Designing a minibinder against a bacterial sugar isomerase

The target was a bacterial sugar isomerase of the D-lyxose/D-mannose family. Its binding site was a stretch of β-strands rich in nonpolar side chains, bordered by loops carrying both charged and hydrophobic residues.

Target sequence: MIRRREWKKACDWAWNFVKESGFIVKNKEIDSIEIADLGLNEFNITGLHILSLFSTEWVGAKLLILKPNQFFPEHKHPPLEKEKFPGKTEVIRGQWGEFHLVVPGNITCNPKSNPPLHRKKYIDIWHEIVIHPGDQYIISPNTWHWFQAGPEGAIVWSISSKLTDAEDKFKDPQVKRKTVIVDDYSD

Starting binder, 64 residues: MEDIREMDDDELEELRERMARAPDRAARAGDVERGLALAVEFLTGFSRAKTPEDLRELAERLEQ

Folding the sequences together gives this model.
């Protein structure tokens, strides 16, 4: 869960970061910012800001927005058997800063990513792809991945087939993908 | 010269909806790869636009 004041601060930060990066946004889109605190009570270290750009029945696009060194845990976009859907295909394309995408493959010798030490027990892939502005990578359905922003933060596009974020599967069983906002006046 | 950041919110929203139709239609027809490529073209042109007219021209191109 996340306190309303912390949630509001995260939304305002992400909004200003996107605007300063030069990405064109409409004023109403500030209300479309999602904060994924993952239920881990360390949003500024482990978490994600998301700005939805559009979502149709067949294609979705959003910005993934990260504070300096912010980490997002290992997860995948699994098949949905009832719908005979193979899982979300996701195109990651750099907009601003460095985005360190980690996928299965040969272990990267000297990675730029440095995930929080207490999160490493839920990481078992270490092939790092550094995404600079304009670089692009396609994540196939049902593929484990994680990411971390570089030291100045990062903004990437996430363009995908059918959006299925609620169906994401995480290595860390503590992760709660749905954000719960709590009032500030309680302890 | 028009500043894209001062663009009317309703016009910007309409243009984004127009630009999303082509990738959606292609993906709906089963051509997921083409749908995603059109969405990349949409966002690439969107990020490079300097004036509202650039966005209007992008929307027209995607509709053809």
């Amino acid at each position: 869960m996340i306190r309303r004041r912390e949630w509001k601060k995260a939304c305002d930060w992400a909004w200003n970061f996107v605007k300063e990066s030069g990405f064109i946004v409409k004023n109403k889109e500030i209300d479309s910012i999602e904060i994924a605190d993952l239920g881990l009570n360390e949003f500024n270290i482990t978490g994600l800001h998301i700005l939805s750009l559009f979502s149709t029945e067949w294609v979705g696009a959003k910005l993934l927005i990260l504070k300096p060194n912010q980490f997002f845990p290992e997860h995948k976009h699994p098949p949905l058997e009832k719908e005979k859907f193979p899982g979300k295909t996701e195109v990651i394309r750099g907009q601003w800063g460095e985005f360190h995408l980690v996928v299965p493959g040969n272990i990267t010798c000297n990675p730029k990513s440095n995930p929080p030490l207490h999160r490493k027990k839920y990481i078992d892939i270490w092939h790092e792809i550094v995404i600079h502005p304009g670089d692009q990578y396609i994540i196939s359905p049902n593929t484990w991945h994680w990411f971390q922003a570089g030291p100045e933060g990062a903004i990437v596009w996430s363009i995908s087939s059918k959006l299925t974020d609620a169906e994401d599967k995480f290595k860390d069983p503590q992760v709660k993908r749905k954000t719960v906002i709590v009032d500030d006046y309680s302890d | 010269m028009e500043d894209i950041r001062e663009m009317d919110d309703d016009e910007l929203e309409e243009l984004r909806e127009r630009m999303a139709r082509a990738p959606d239609r292609a993906a709906r027809a089963g051509d997921v790869e083409r749908g995603l490529a059109l969405a990349v073209e949409f966002l690439t042109g969107f990020s490079r636009a300097k004036t509202p007219e650039d966005l209007r021209e992008l929307a027209e191109r995607l509709e053809q």

The binder began with two helices against this site. Helix 1 ran from the target's Lys26 and Glu29 past Phe54 to Trp58, while helix 2 lay over the strands around the target's Trp157 and Ile159. All structures here were predicted, and all changes in binding were computed rather than measured.

1. With proline in place of the binder's Ser47, predicted binding strength was far lower than for the running best, here the starting design. Ser47, in helix 2, had only grazed the target's Gln95 and Trp157, and the mutant could not be placed reliably on the target. Proline lacks the backbone NH that a helix uses for hydrogen bonding, so it probably disturbed helix 2. It was discarded.

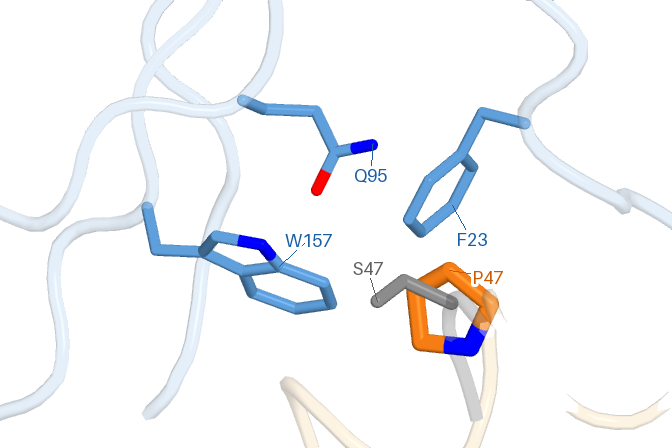
Proline (orange) in place of the binder's Ser47 (gray), with the target's Phe23, Gln95 and Trp157 in blue. The close-ups each come from a single predicted structure, whose polar contacts are dashed; the discussion ignores those that don't recur across predictions.

2. When the binder had glutamate in place of both Asp10 and Pro23, modelled binding went down sharply. These helix 1 residues had lightly touched the target's Lys28 and Val59, respectively. No dependable complex emerged, so contacts could not explain the loss. A charge beside nonpolar Val59 may have been unfavorable, but neither replacement was tested alone, and neither was kept.

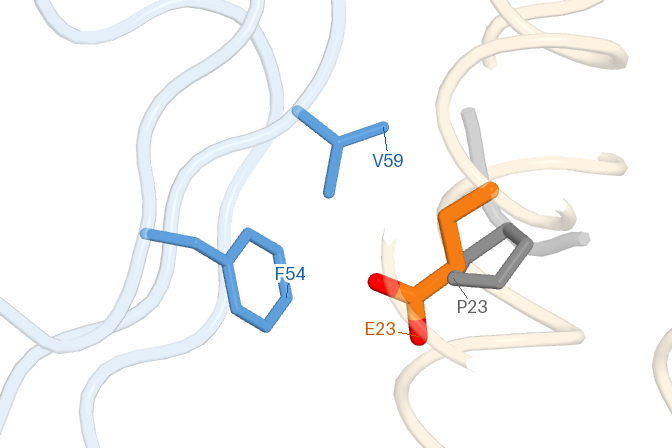
Glutamate in place of the binder's Pro23, near the target's Phe54 and Val59.

3. According to the prediction, the mutant with threonine in place of Ser47 bound better than the running best. Threonine packed against the target's Trp157, which serine had hardly reached, while the binder's Thr44 lost its contact with that residue. The added methyl group plausibly gave the aromatic ring more nonpolar surface to rest on. Thr47 was carried forward.

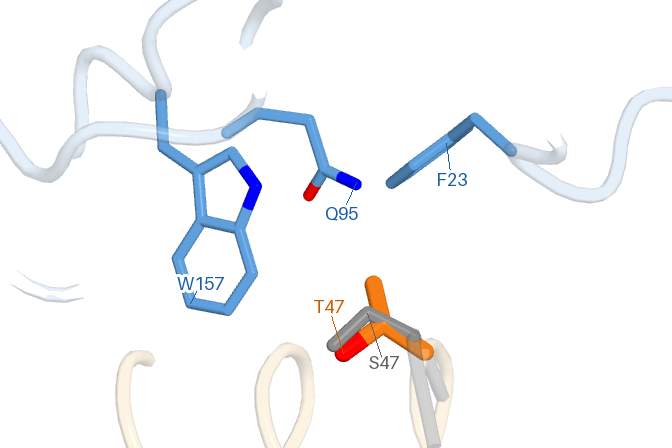
Threonine in place of the binder's Ser47, beside the target's Phe23, Gln95 and Trp157.

4. The binder with alanine in place of Leu43 was predicted to outbind the running best by a wide margin. In helix 2, leucine had contacted the target's Leu53, Trp157 and Ile159; alanine kept only Trp157. Contacts along helix 1 changed too: the binder's Asp9 gained a hydrogen bond to the backbone of target Lys28, and its Arg16 reached target Leu53, although some contacts with target Trp58 and Val59 disappeared. A smaller side chain may have let the whole binder sit more comfortably against the strands. Ala43 joined Thr47 in the running best.

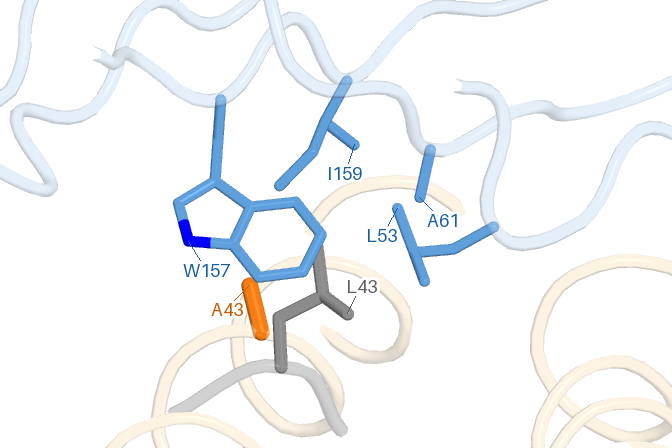
Alanine in place of the binder's Leu43, with the target's Leu53, Ala61, Trp157 and Ile159.

5. Phenylalanine in place of the binder's Ala43 was expected to strongly disfavor complex formation. Alanine had rested against the target's Trp157, whereas the mutant had no trustworthy bound arrangement. Taken with the leucine result, this suggested that position 43 had little room, however well an aromatic ring might have matched its hydrophobic surroundings. Ala43 stayed.

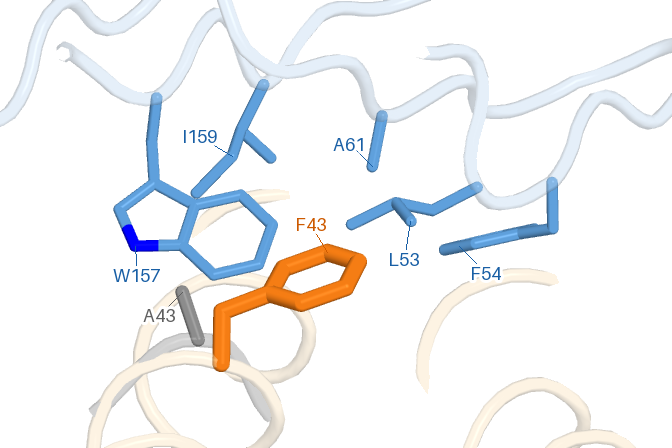
Phenylalanine in place of the binder's Ala43, among the target's Leu53, Phe54, Trp157 and Ile159.

6. In predicted binding, the mutant with valine in place of Ala27 was essentially unchanged. Both side chains, on helix 1, lay against the target's Trp58. The binder's Pro23 and Asp24 regained their contacts with target Val59 and Trp58, respectively, but this brought no clear benefit, and valine was not adopted.

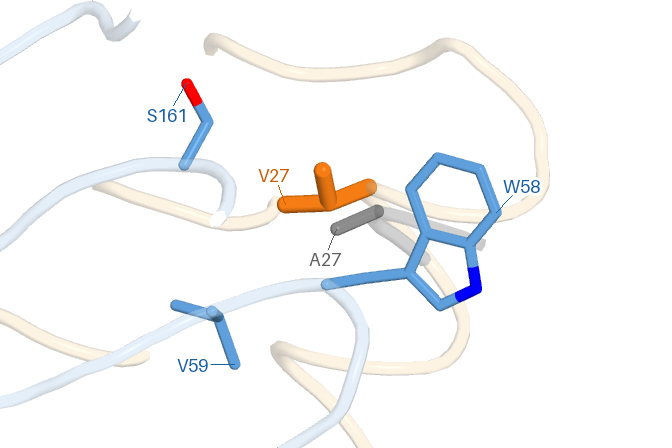
Valine in place of the binder's Ala27, near the target's Trp58, Val59 and Ser161.

7. With phenylalanine in place of Leu36 and leucine in place of Phe46, the binder's computed binding strength was far lower than for the running best. Both positions lay in helix 2. Phe36 kept leucine's contacts with the target's Thr89, Ile159 and Ser160, but Leu46 met target Trp157 instead of Phe23 and Ile24. The binder's Asp9 also lost hydrogen bonds to the target's backbone. Crowding at 36 or the missing ring at 46 could have been responsible, and both replacements were dropped.

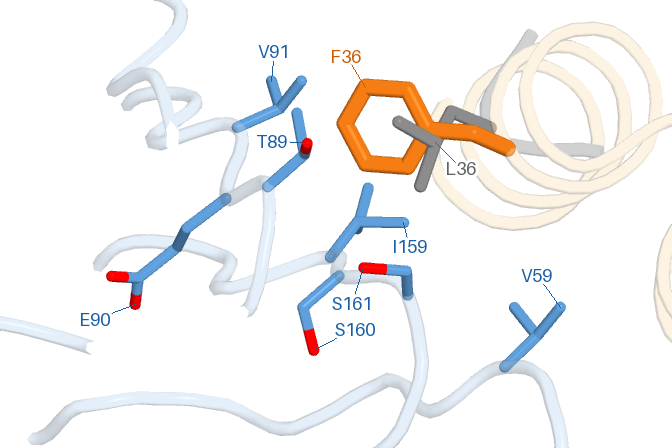
Phenylalanine in place of the binder's Leu36, with the target's Thr89, Val91, Ile159 and Ser160.

8. When glutamate stood in place of the binder's Val32, modelled binding stayed about where it was. Valine, in helix 2, had only brushed the target's Ser161; glutamate packed against it and formed a hydrogen bond. The cost of drawing a carboxylate partly out of water may have offset that gain. Val32 remained.

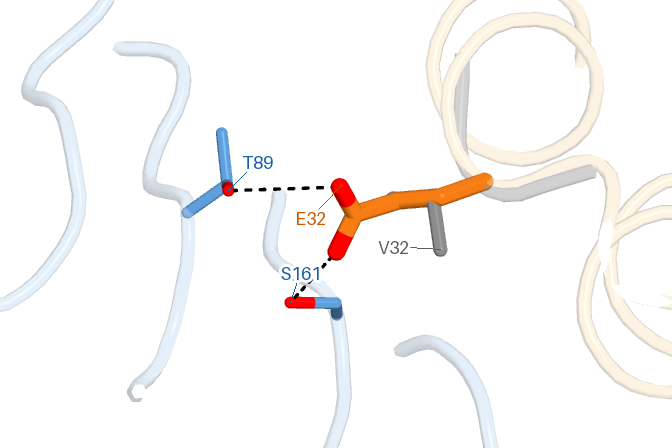
Glutamate in place of the binder's Val32, beside the target's Thr89 and Ser161.

9. According to the prediction, the mutant with leucine in place of Ala27 and tyrosine in place of Phe46 bound better than the running best. Leu27 kept alanine's contact with the target's Trp58 and extended to Val59 and Ser161. Tyr46 preserved the ring's packing with the target's Phe23 and Ile24, added Leu53, and hydrogen-bonded to the Ile24 backbone. Each replacement thus built on an existing contact, although their separate contributions were unknown. Both were carried forward.

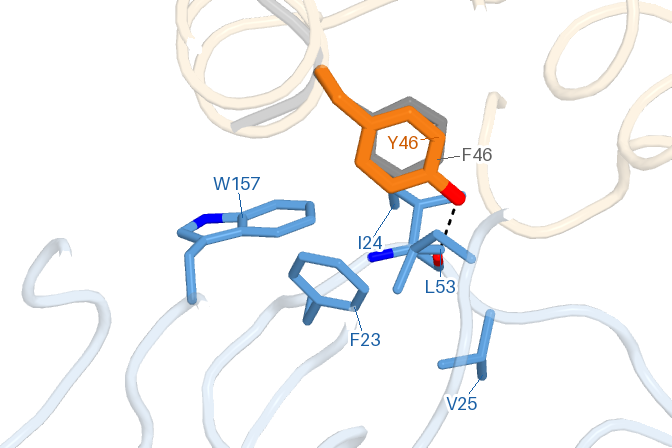
Tyrosine in place of the binder's Phe46, with the target's Phe23, Ile24 and Leu53.

10. The binder with leucine in place of Phe42 was predicted to underperform the running best. From helix 2, the phenyl ring had spanned the target's Leu53, Phe54, Ala61 and Trp157, while leucine reached only Phe54. Other binder residues gained contacts with Phe54, but these apparently could not make up for a broad ring covering the hydrophobic patch. Phe42 was retained.

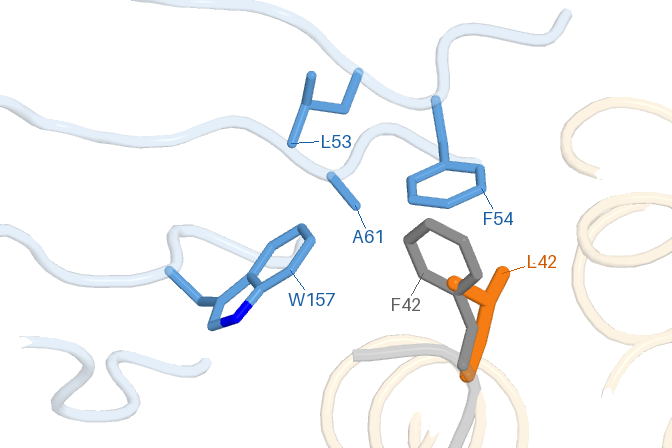
Leucine in place of the binder's Phe42, among the target's Leu53, Phe54, Ala61 and Trp157.

11. Alanine in place of the binder's Val40 was expected to disfavor complex formation. Valine, in helix 2, had packed against the target's Gln136 and Ile159; alanine scarcely reached Gln136. New hydrogen bonds from the binder's Thr44 and Thr47 to target Arg93 and Trp157 came with the loss of one to target Gln95. Trimming had helped at position 43, but here it probably removed useful packing. Val40 stayed.

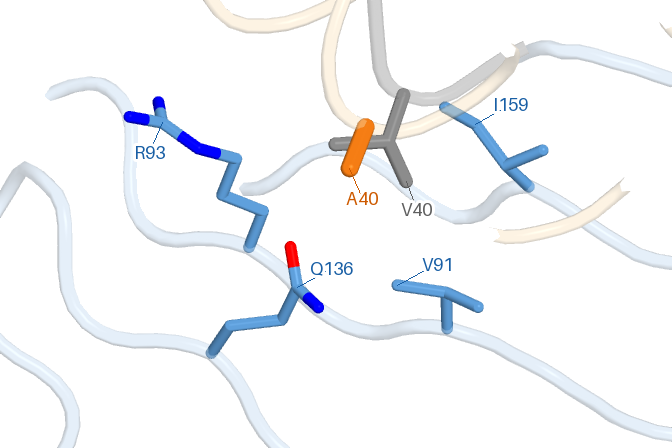
Alanine in place of the binder's Val40, near the target's Val91, Arg93, Gln136 and Ile159.

12. In predicted binding, the mutant with asparagine in place of Leu27 was severely impaired. Leucine had nestled against the target's Trp58, Val59 and Ser161, and with asparagine the binder's placement became uncertain. The two side chains are similar in size, so the likely problem was a polar amide facing a mostly nonpolar surface. Leu27 was kept.

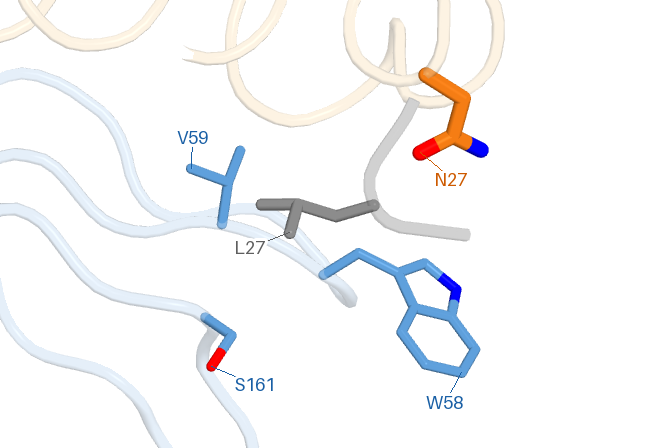
Asparagine in place of the binder's Leu27, overlaid on the earlier design's pose, with the target's Trp58, Val59 and Ser161.

13. With lysine in place of the binder's Arg28, computed binding strength was about level with the running best. Either residue, on helix 1, leaned on the target's Trp58. Both offer a long chain ending in a positive charge, so arginine's particular head group seemed unnecessary. The running best kept Arg28.

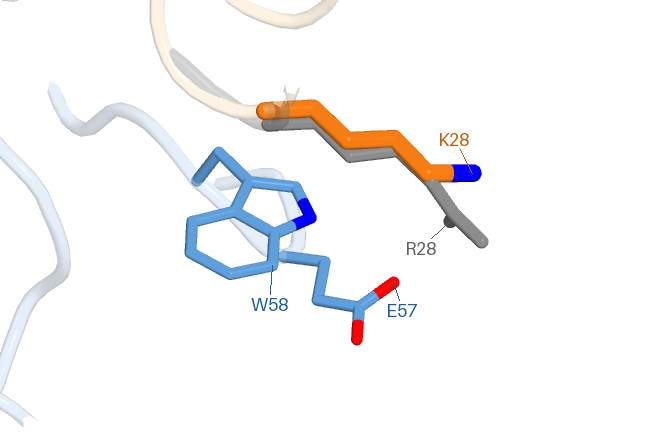
Lysine in place of the binder's Arg28, beside the target's Glu57 and Trp58.

14. When the binder had proline in place of Thr47, modelled binding went down steeply. In the running best, threonine packed against the target's Gln95 and hydrogen-bonded to it. Proline touched target Gln95 and Trp157 but lacked that bond, and hydrogen bonds from helix 1 were lost as well. As in the first mutant, strain in helix 2 was a reasonable explanation. Thr47 remained.

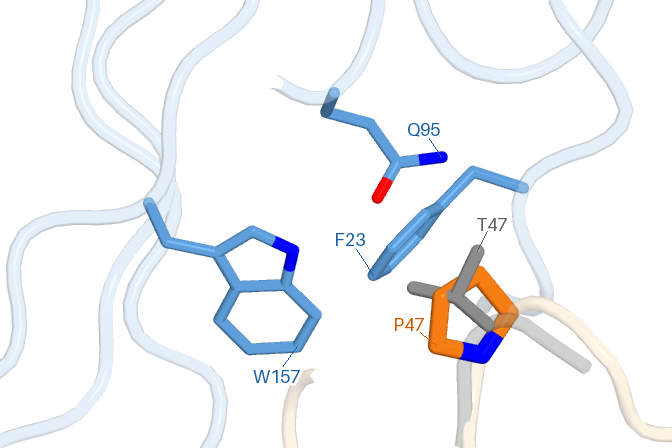
Proline in place of the binder's Thr47, with the target's Phe23, Gln95 and Trp157.

15. According to the prediction, the mutant with glutamate in place of Leu12 and histidine in place of Ala20 bound far worse than the running best. On helix 1, position 12 exchanged packing against the target's Lys26 for a salt bridge with it, and position 20 moved from target Phe54 to Thr56. The binder shifted, and its Ile4 and Asp9 lost contacts with the target loop around Lys26. Histidine's bulk may have displaced the helix, though the glutamate could also have contributed. Neither was kept.

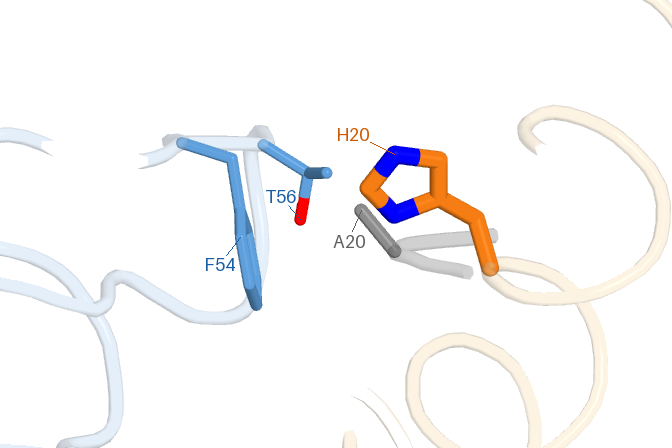
Histidine in place of the binder's Ala20, near the target's Phe54 and Thr56.

16. The binder with glycine in place of Ala20 was predicted to roughly match the running best. Alanine's methyl group had rested on the target's Phe54, whereas glycine merely skimmed Phe54, Thr56 and Val59. The binder's Arg16 gained a hydrogen bond to the backbone of target Ile24. Either the methyl contributed little or the new bond compensated for it. Ala20 stayed.

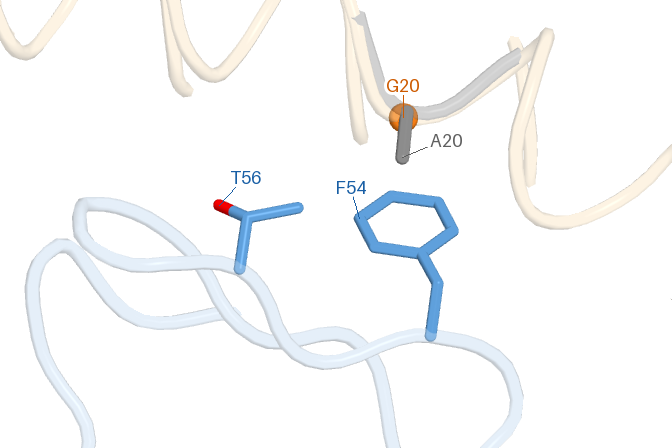
Glycine in place of the binder's Ala20, beside the target's Phe54 and Thr56.

17. Tryptophan in place of the binder's Arg16 was expected to greatly disfavor complex formation. Arginine, on helix 1, had formed a salt bridge with the target's Glu29 and packed against Leu53, despite lying near the target's positive Lys26. Tryptophan contacted target Leu53 and Phe54 but could not pair charges, and the binder's Asp9 lost its hold on target Lys26 and Asn27. The missing salt bridge and the bulky ring probably both mattered. Arg16 was retained.

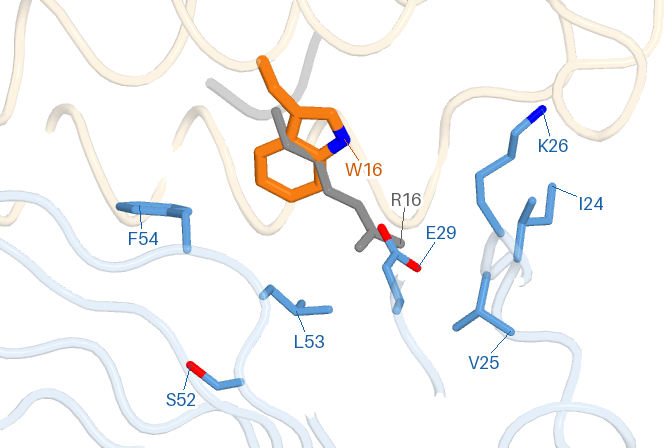
Tryptophan in place of the binder's Arg16, with the target's Lys26, Glu29, Leu53 and Phe54.

18. In predicted binding, the mutant with valine in place of Ala20 was impaired. Valine kept the contact with the target's Phe54 and added Thr56. However, the binder's Pro23 left target Val59, its Asp24 lost a hydrogen bond to the backbone of target Trp58, and its Phe42 left target Ala61. The branched side chain may have wedged helix 1 outward, consistent with the tolerance for glycine. It was not adopted.

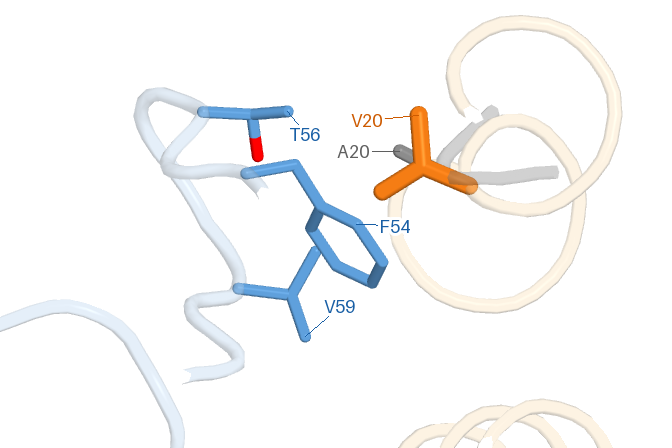
Valine in place of the binder's Ala20, near the target's Phe54, Thr56 and Val59.

The best design overall was mutant 9, with leucine in place of Ala27, alanine in place of Leu43, tyrosine in place of Phe46 and threonine in place of Ser47. Its interface was modelled with confidence, and it was predicted to bind far better than the starting design.

Final binder sequence: MEDIREMDDDELEELRERMARAPDRALRAGDVERGLALAVEFATGYTRAKTPEDLRELAERLEQ

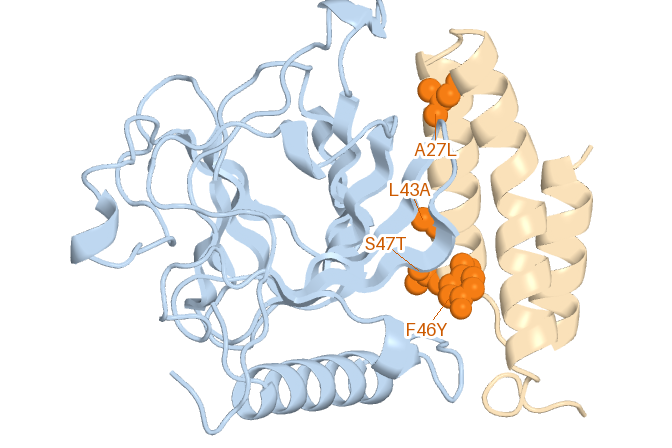
The whole final complex, with the target in pale blue, the binder in pale orange and the side chains that differ from the start as orange spheres.

For this target, the predictions favored a helix 2 whose side chains were sized to fit the hydrophobic strands. Binder position 42 did better with an aromatic ring over the target's Leu53, Phe54 and Trp157, position 40 with valine against target Ile159, and position 43 with a small alanine. Threonine suited position 47, near target Gln95. Leu36 added packing on the strands, and Tyr46 combined a ring with a hydrogen bond to the target's Ile24 backbone, though neither position was varied alone.

On helix 1, the predictions favored arginine at 16 opposite the target's Glu29, alanine or glycine at 20 beside target Phe54, and a nonpolar residue at 27 against target Trp58, with leucine in the best design. The binder's Asp9, Glu13 and Asp24 supplied polar links to the target's loops, while position 28 accepted lysine and helix 2 position 32 accepted glutamate. The modelled results argued against proline at 47, bulk at 20 or 43, tryptophan at 16, asparagine at 27, and smaller side chains at 40 or 42. An added contact was no guarantee of better predicted binding, so each replacement had to be judged by its effect on the whole interface.